# Designing an antibody against a lipoyl-binding domain-containing protein

The target, a lipoyl-binding domain-containing protein from Pseudomonadota: MSDIKAVTMPKIGLTMEEGTIAAWQVAEGDTVAPGQHIVDVEIEKSTNEVEARAAGVLRRQVAEEGEVLPVGGLMAVIAPADAGDVEIDAFIRNFKPVETA

The starting antibody Fv, numbered sequentially along each chain: VH: DVQLQESGPSLVKPSQTLSLTCSVTGDSITSGLWSWIRKFPGNRLEYMGYVSVKGKTYYNPSLKSRISITRDTSKNQYYLDLNSVTTEDTATYYCANNAPYYWGQGTLVTVSA VL: DIVLTQSPATLSVTPGNSVSLSCRASQSVSYLFHWYQQKSHESPRLLIKYVNKRDSGIPSRFSGSGSGTDFTLSINSVETEDFGMYFCQQKVDYPITFGGGTKLEIK

Co-folded model of the target and the binder:
Amino acid sequence: MSDIKAVTMPKIGLTMEEGTIAAWQVAEGDTVAPGQHIVDVEIEKSTNEVEARAAGVLRRQVAEEGEVLPVGGLMAVIAPADAGDVEIDAFIRNFKPVETA
Amino acid sequence: DVQLQESGPSLVKPSQTLSLTCSVTGDSITSGLWSWIRKFPGNRLEYMGYVSVKGKTYYNPSLKSRISITRDTSKNQYYLDLNSVTTEDTATYYCANNAPYYWGQGTLVTVSA
Amino acid sequence: DIVLTQSPATLSVTPGNSVSLSCRASQSVSYLFHWYQQKSHESPRLLIKYVNKRDSGIPSRFSGSGSGTDFTLSINSVETEDFGMYFCQQKVDYPITFGGGTKLEIK
């Protein structure tokens, strides 16, 4: 049983529908802490910092720099270093955004 | 608005390298993912690969290292090289930006002796 | 690779009638799933993004639905301008794959 956490595209503005990965600040395999700046996202040409909300290892950078995602879209996965790759891959494959409101 | 335009030869001989250029206007290629996609006779689409904002590439394993995608940010262009082509590489080649994709006009490349 | 199977391969319809086009995935596919239209002599055009969101400028007669492995593009009251090829696409897992297409043609 692994504690897998999604890092998702935040809703920065009321009318925001999509954002772009501008720059990753951490790499796969890096340990991250809550509050740590882990990625920049671009929304309507404005860059916004995204922080980790959980401790763990950045096990997957799901979205590449330059990729466009909807609000709630999956950018990365934080999980324990010993979490299984198959379980993480299944989490990614089946991930669904909570939703835009 | 972003516009993409493919250019290059329309006829390539077997065993040669197919080389295409995508010229991009309305946005910088250092912003986004820049892809090549091809459509074979019979309407089958194949994703070929991309180059990213920092020059990182992804290539479809089906192309088995025959493919190279490069970019020139000073010209706002990116390129496809496909080595050792055969008649099975005959297709319409599209450049495309980001997903969900916005596509160029496409260029038909025929591989024939 | 995730295989996307579209059915039917060809769909003949009288303008004014409604149709549904099917795309079935070989594995569960999440929300990075899109539909494209390609008319004769044109490039593909994005119709529906993220399963069910129409792209800007797409008429409301087009809608998308589905989850898991089964996805549907619906066209209510087909117009003559709608004839052409329709492709589904997934971007959940690389390589990105497309369905084989459905040709929508006049009956």

All structures and binding effects here come from computation, not from measurement.

## Step 1: light 31

Problem: If only predicted gains in binding count, does swapping light tyrosine 31 to histidine qualify?

Solution: It doesn't; predicted binding falls sharply. In CDR-L1, Tyr31 rests against target Pro70, Gly73, Phe95 and Pro97 and hydrogen-bonds to the Leu74 backbone. The variant cannot be placed reliably, perhaps because histidine is too short and polar for this largely nonpolar patch.

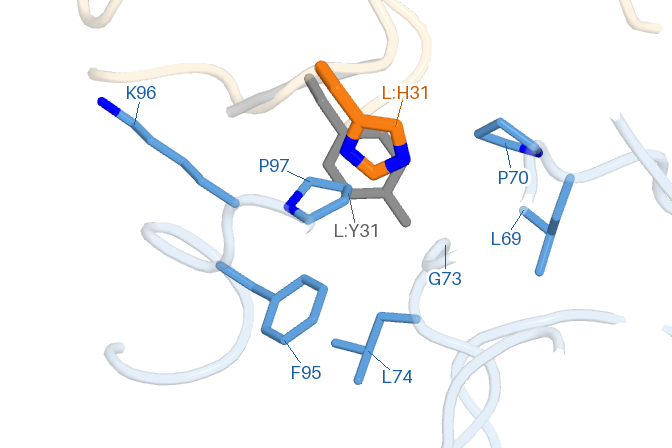
Light tyrosine 31 (old, gray) to histidine (new, orange), with target residues including Pro70, Leu74 and Phe95 in blue. These views use one predicted model apiece and draw its polar contacts as dashes; the text counts only contacts that most of the models share.

## Step 2: heavy 52

Problem: What does heavy serine 52 to alanine do to the modelled interaction?

Solution: Nothing notable, so the parent stays. Both residues lie against target Glu64 from CDR-H2, suggesting the hydroxyl is dispensable. Heavy Tyr50 and Lys56 gain contacts with Glu64, while heavy Lys54 loses its packing on Glu65.

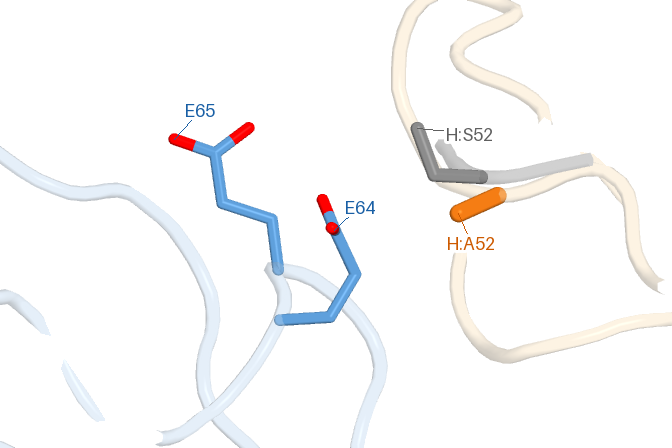
Heavy serine 52 to alanine, with target Glu64 and Glu65.

## Step 3: light 28

Problem: Would light serine 28 to threonine bind less well than the parent?

Solution: No, it is predicted to bind about as well, and is not kept. Ser28 grazes target Arg93 and Asn94, and threonine only Arg93, so the added methyl seems to offer little.

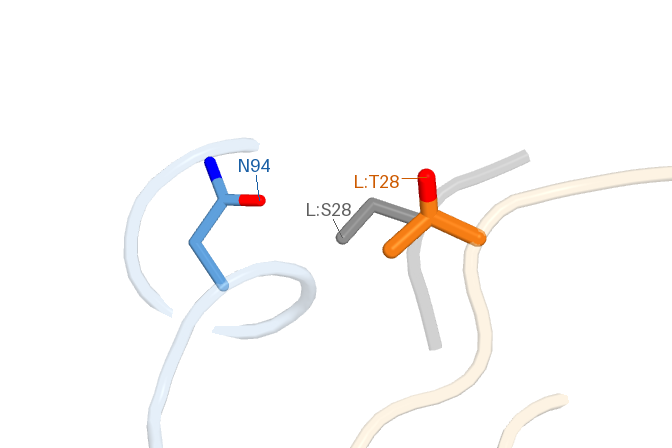
Light serine 28 to threonine, with target Asn94.

## Step 4: heavy 53

Problem: Does heavy valine 53 to isoleucine qualify as an improvement?

Solution: It doesn't; predicted binding is flat, and valine stays. Val53 leans on target Glu65, whereas isoleucine makes no lasting contact. Extra nonpolar bulk apparently has little use beside this acidic loop.

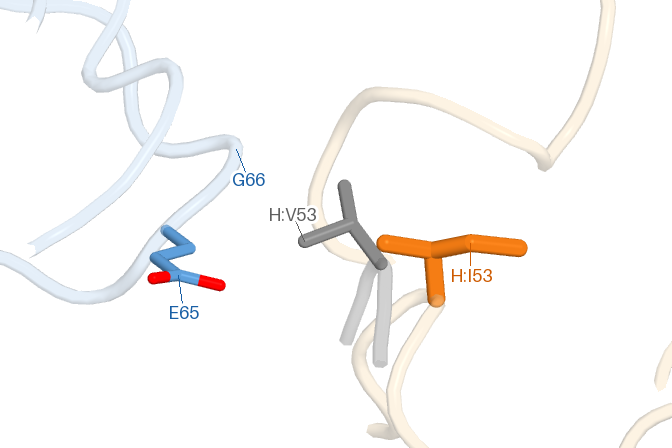
Heavy valine 53 to isoleucine, with target Glu65 and Gly66.

## Step 5: heavy 53

Problem: What does heavy valine 53 to proline do to the interaction?

Solution: It tightens the modelled interaction, giving a new parent. Proline keeps the contact with target Glu65 and adds Gly66, which heavy Leu33 now meets too. Glycine leaves room for a close approach, and proline's compact ring may hold CDR-H2 in a shape that uses it.

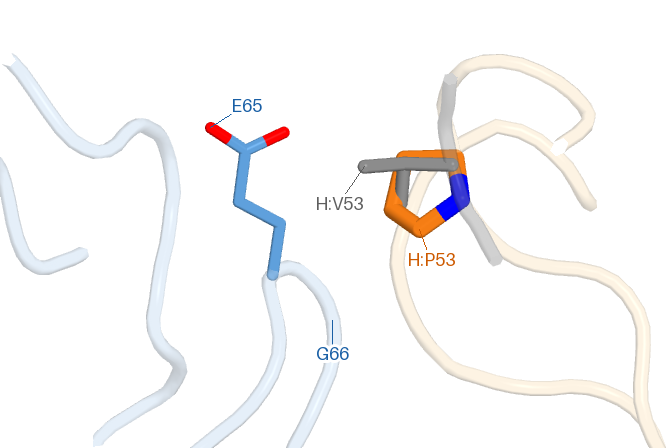
Heavy valine 53 to proline, with target Glu65 and Gly66.

## Step 6: heavy 100 and light 31

Problem: Would heavy proline 100 to leucine, with light tyrosine 31 to alanine, bind less well?

Solution: Yes, far less well by prediction, and both are dropped. The antibody sits differently: Ala31 leaves the tyrosine's patch and only brushes target Glu17, while Leu100 loses proline's faint touch on Glu18. Step 1 makes the missing tyrosine the likelier cause, though the swaps are not separated.

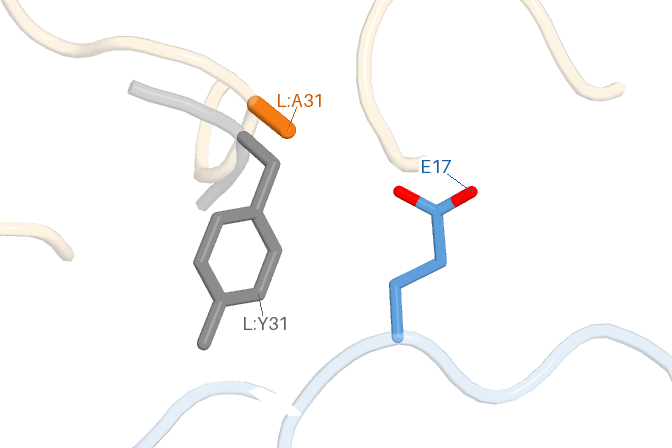
Light tyrosine 31 to alanine, with target Glu17 and the old binder laid onto the new pose.

## Step 7: light 31

Problem: Does light tyrosine 31 to leucine earn a place?

Solution: It doesn't; predicted binding goes down. Leucine still meets target Pro70 and Pro97, and light Leu32 joins it at Pro70, but Gly73, Phe95 and the Leu74 hydrogen bond are lost. Nonpolar bulk seems to do only part of tyrosine's job.

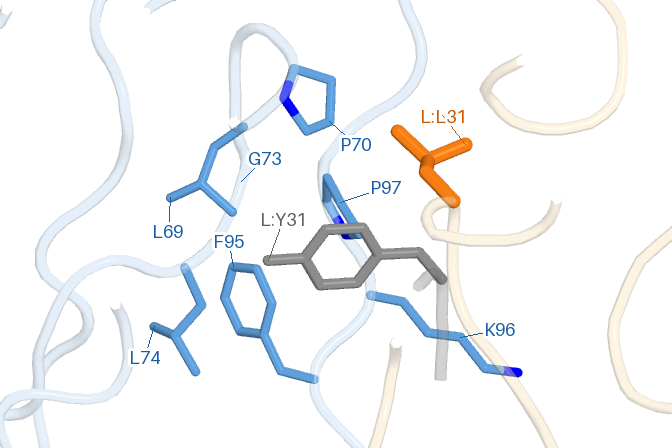
Light tyrosine 31 to leucine, with target Pro70, Gly73, Leu74, Phe95 and Pro97.

## Step 8: light 29 and 91

Problem: What do light valine 29 to arginine and light lysine 91 to threonine do together?

Solution: They loosen the modelled interaction, so the parent stands. Position 29 hardly reaches target Arg93 either way. Short, neutral threonine gives up Lys91's packing and salt bridge with Glu67, and light Tyr50 stops packing on Glu18. The lost charge pair is a plausible cause, untested alone.

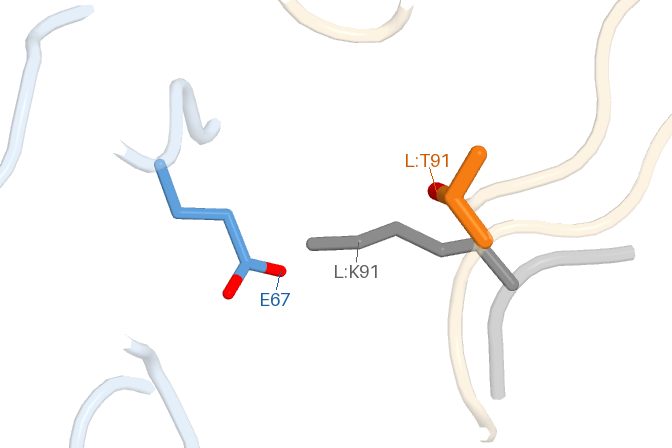
Light lysine 91 to threonine, with target Glu67.

## Step 9: heavy 33 and 53

Problem: Would heavy leucine 33 to glutamine, with heavy proline 53 to valine, bind less well?

Solution: Yes, the prediction is weaker, and neither is kept. In CDR-H1, Leu33 spans target Glu64, Gly66 and Glu67; glutamine keeps only Gly66. Val53 loses Gly66, although heavy Ser52 gains a hydrogen bond to the Glu65 backbone. Undoing step 5 could explain the decline, leaving glutamine's share uncertain.

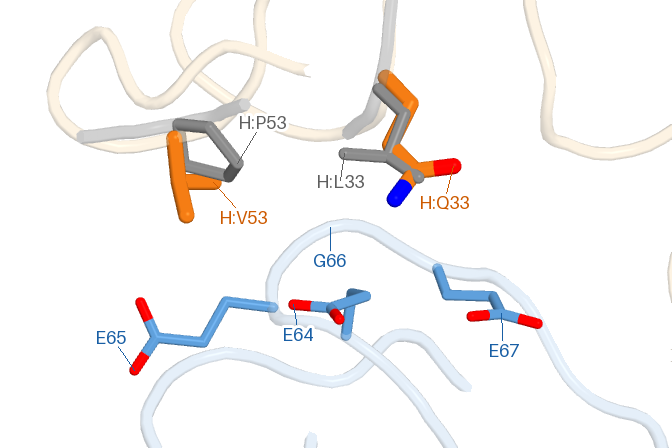
Heavy leucine 33 to glutamine and proline 53 to valine, with target Glu64 through Glu67.

## Step 10: light 31 and 49

Problem: Does light tyrosine 31 to asparagine, with light lysine 49 to histidine, qualify as a gain?

Solution: It doesn't; predicted binding drops steeply, no dependable pose emerges, and the parent stays. Asparagine lacks tyrosine's ring, and mostly neutral histidine is a poor substitute in framework Lys49's salt bridge with target Glu18. Either could contribute.

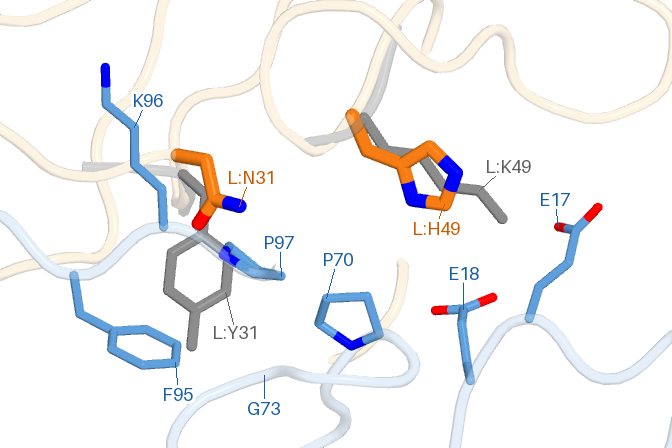
Light tyrosine 31 to asparagine and lysine 49 to histidine, laid onto the parent's pose, with target residues including Glu18, Pro70 and Phe95.

## Step 11: heavy 33 and 100, light 28 and 50

Problem: What comes of combining heavy leucine 33 to isoleucine, heavy proline 100 to threonine, light serine 28 to tyrosine and light tyrosine 50 to arginine?

Solution: The modelled interaction loosens greatly, and all are discarded. In the parent, light Tyr50 hydrogen-bonds to target Glu18 and lies against it and Pro70, Ser28 hydrogen-bonds to Asn94, and Leu33 covers the Gly66 region. Without a trustworthy pose for the variant, contacts cannot single out a cause.

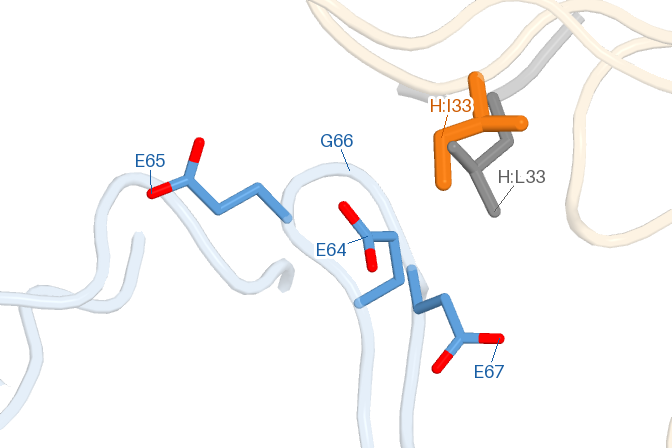
Heavy leucine 33 to isoleucine, laid onto the parent's pose, with target Glu64 through Glu67.

## Step 12: heavy 52 and 99, light 51 and 92

Problem: Would a variant with heavy serine 52 to alanine, heavy alanine 99 to glycine, light valine 51 to isoleucine and light valine 92 to leucine bind less well?

Solution: No, it is predicted to bind better, and becomes the parent. In CDR-L3, the longer Leu92 reaches target Arg93, which valine did not. Ala52 only skims the target, and Gly99 and Ile51 make no stable contact. Elsewhere, heavy Tyr101 gains a hydrogen bond to Glu18 and packing on Val68, and the light Ser28 backbone bonds to Arg93, while heavy Lys54 and light Tyr50 lose some packing. No single swap can claim the gain.

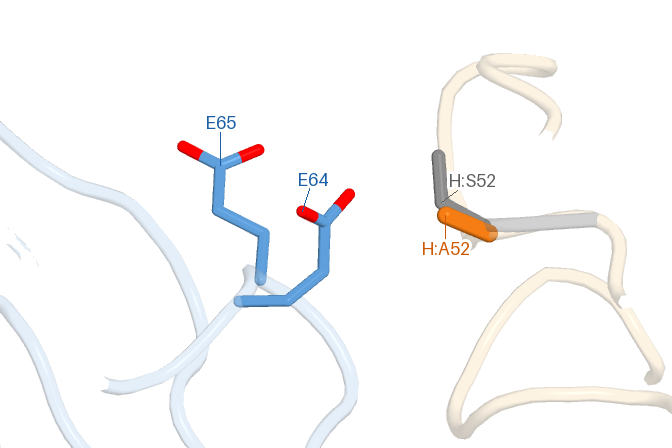
Heavy serine 52 to alanine, with target Glu64 and Glu65.

## Step 13: light 30 and 92

Problem: Does light serine 30 to arginine, with light leucine 92 to isoleucine, make the cut?

Solution: It doesn't; predicted binding declines. Arg30 still hydrogen-bonds to the backbone of target Arg93 and Phe95, but packs against Phe95 in place of Arg93. Ile92 loses Arg93, as do light Ser28's hydrogen bonds. Like-charge repulsion or isoleucine's different branching could be responsible.

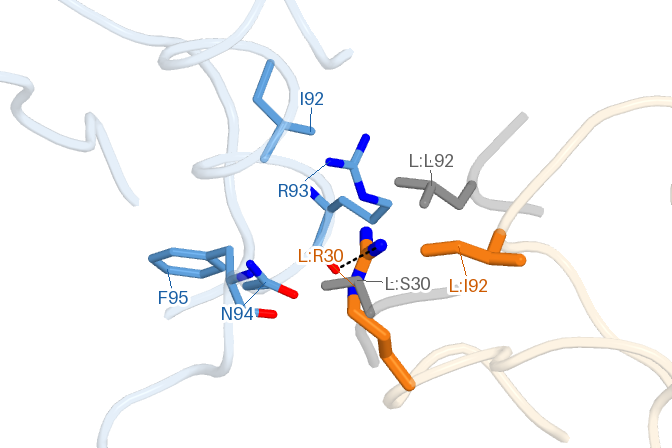
Light serine 30 to arginine and leucine 92 to isoleucine, with target Ile92 through Phe95.

## Step 14: light 92

Problem: What does light leucine 92 to proline do to the interaction?

Solution: It loosens the modelled interaction, so leucine stays. Proline misses target Arg93, light Ser28 and Ser30 lose hydrogen bonds to the Arg93 and Phe95 backbone, and heavy Tyr101 leaves Val68. This lone swap suggests that leucine's reach helps seat CDR-L1, though proline may also distort CDR-L3.

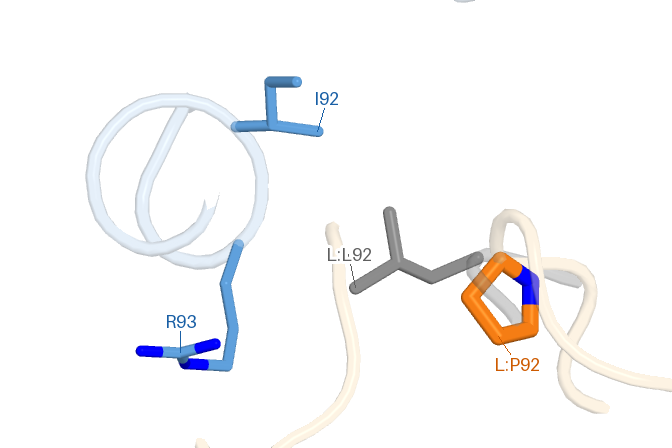
Light leucine 92 to proline, with target Ile92 and Arg93.

## Step 15: heavy 98 and light 94

Problem: Would heavy asparagine 98 to proline, with light tyrosine 94 to lysine, bind less well?

Solution: No, it is predicted to bind better, and both are kept. Neither old residue holds the target in the parent. Now Pro98 in CDR-H3 sets a nonpolar ring against target Val68, and Lys94 forms a salt bridge with Glu64. Heavy Tyr50 also gains a hydrogen bond to Glu64, while heavy Lys56 loses packing there. Both swaps suit their partners chemically, but their shares are unknown.

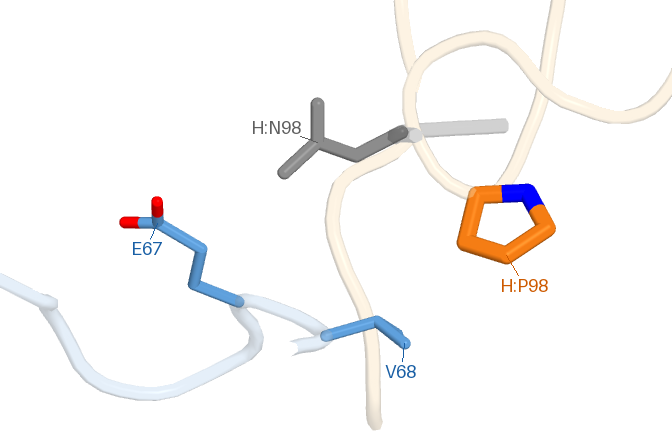
Heavy asparagine 98 to proline, with target Glu67 and Val68.

## What this target wants

The best design carries the swaps from steps 5, 12 and 15 and is predicted to bind far better than the start: VH: DVQLQESGPSLVKPSQTLSLTCSVTGDSITSGLWSWIRKFPGNRLEYMGYVAPKGKTYYNPSLKSRISITRDTSKNQYYLDLNSVTTEDTATYYCANPGPYYWGQGTLVTVSA VL: DIVLTQSPATLSVTPGNSVSLSCRASQSVSYLFHWYQQKSHESPRLLIKYINKRDSGIPSRFSGSGSGTDFTLSINSVETEDFGMYFCQQKLDKPITFGGGTKLEIK

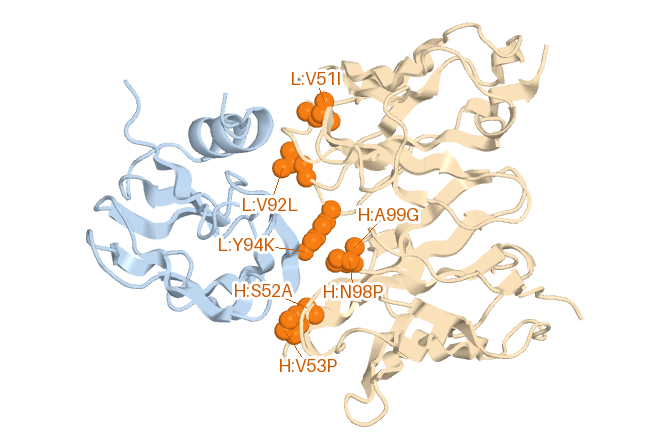
The final complex, with the target pale blue, the binder pale orange and side chains changed from the start as orange spheres.

Above all, the predictions favor tyrosine at light 31, with its ring against target Pro70, Gly73, Phe95 and Pro97 and a hydrogen bond to the Leu74 backbone.

Around the target's glutamates, they favor positive charges and hydrogen-bond donors: heavy Lys56, heavy Tyr50 and light Lys94 at Glu64, heavy Lys54 at Glu65, and light Lys49, light Tyr50 and heavy Tyr101 at Glu18. Along target Gly66 to Val68, they favor close-fitting nonpolar residues: heavy Leu33, Pro53 and Pro98. At the helix bearing Arg93, they favor light Leu92 for packing, light Asp93 for a salt bridge, and small, polar light Ser28 and Ser30 for backbone hydrogen bonds. Many of these preferences rest on modelled contacts or combined swaps.

The predictions argue against replacing light Tyr31, putting proline at light 92 and, less certainly, removing light Lys49 or Lys91 or placing arginine at light 30.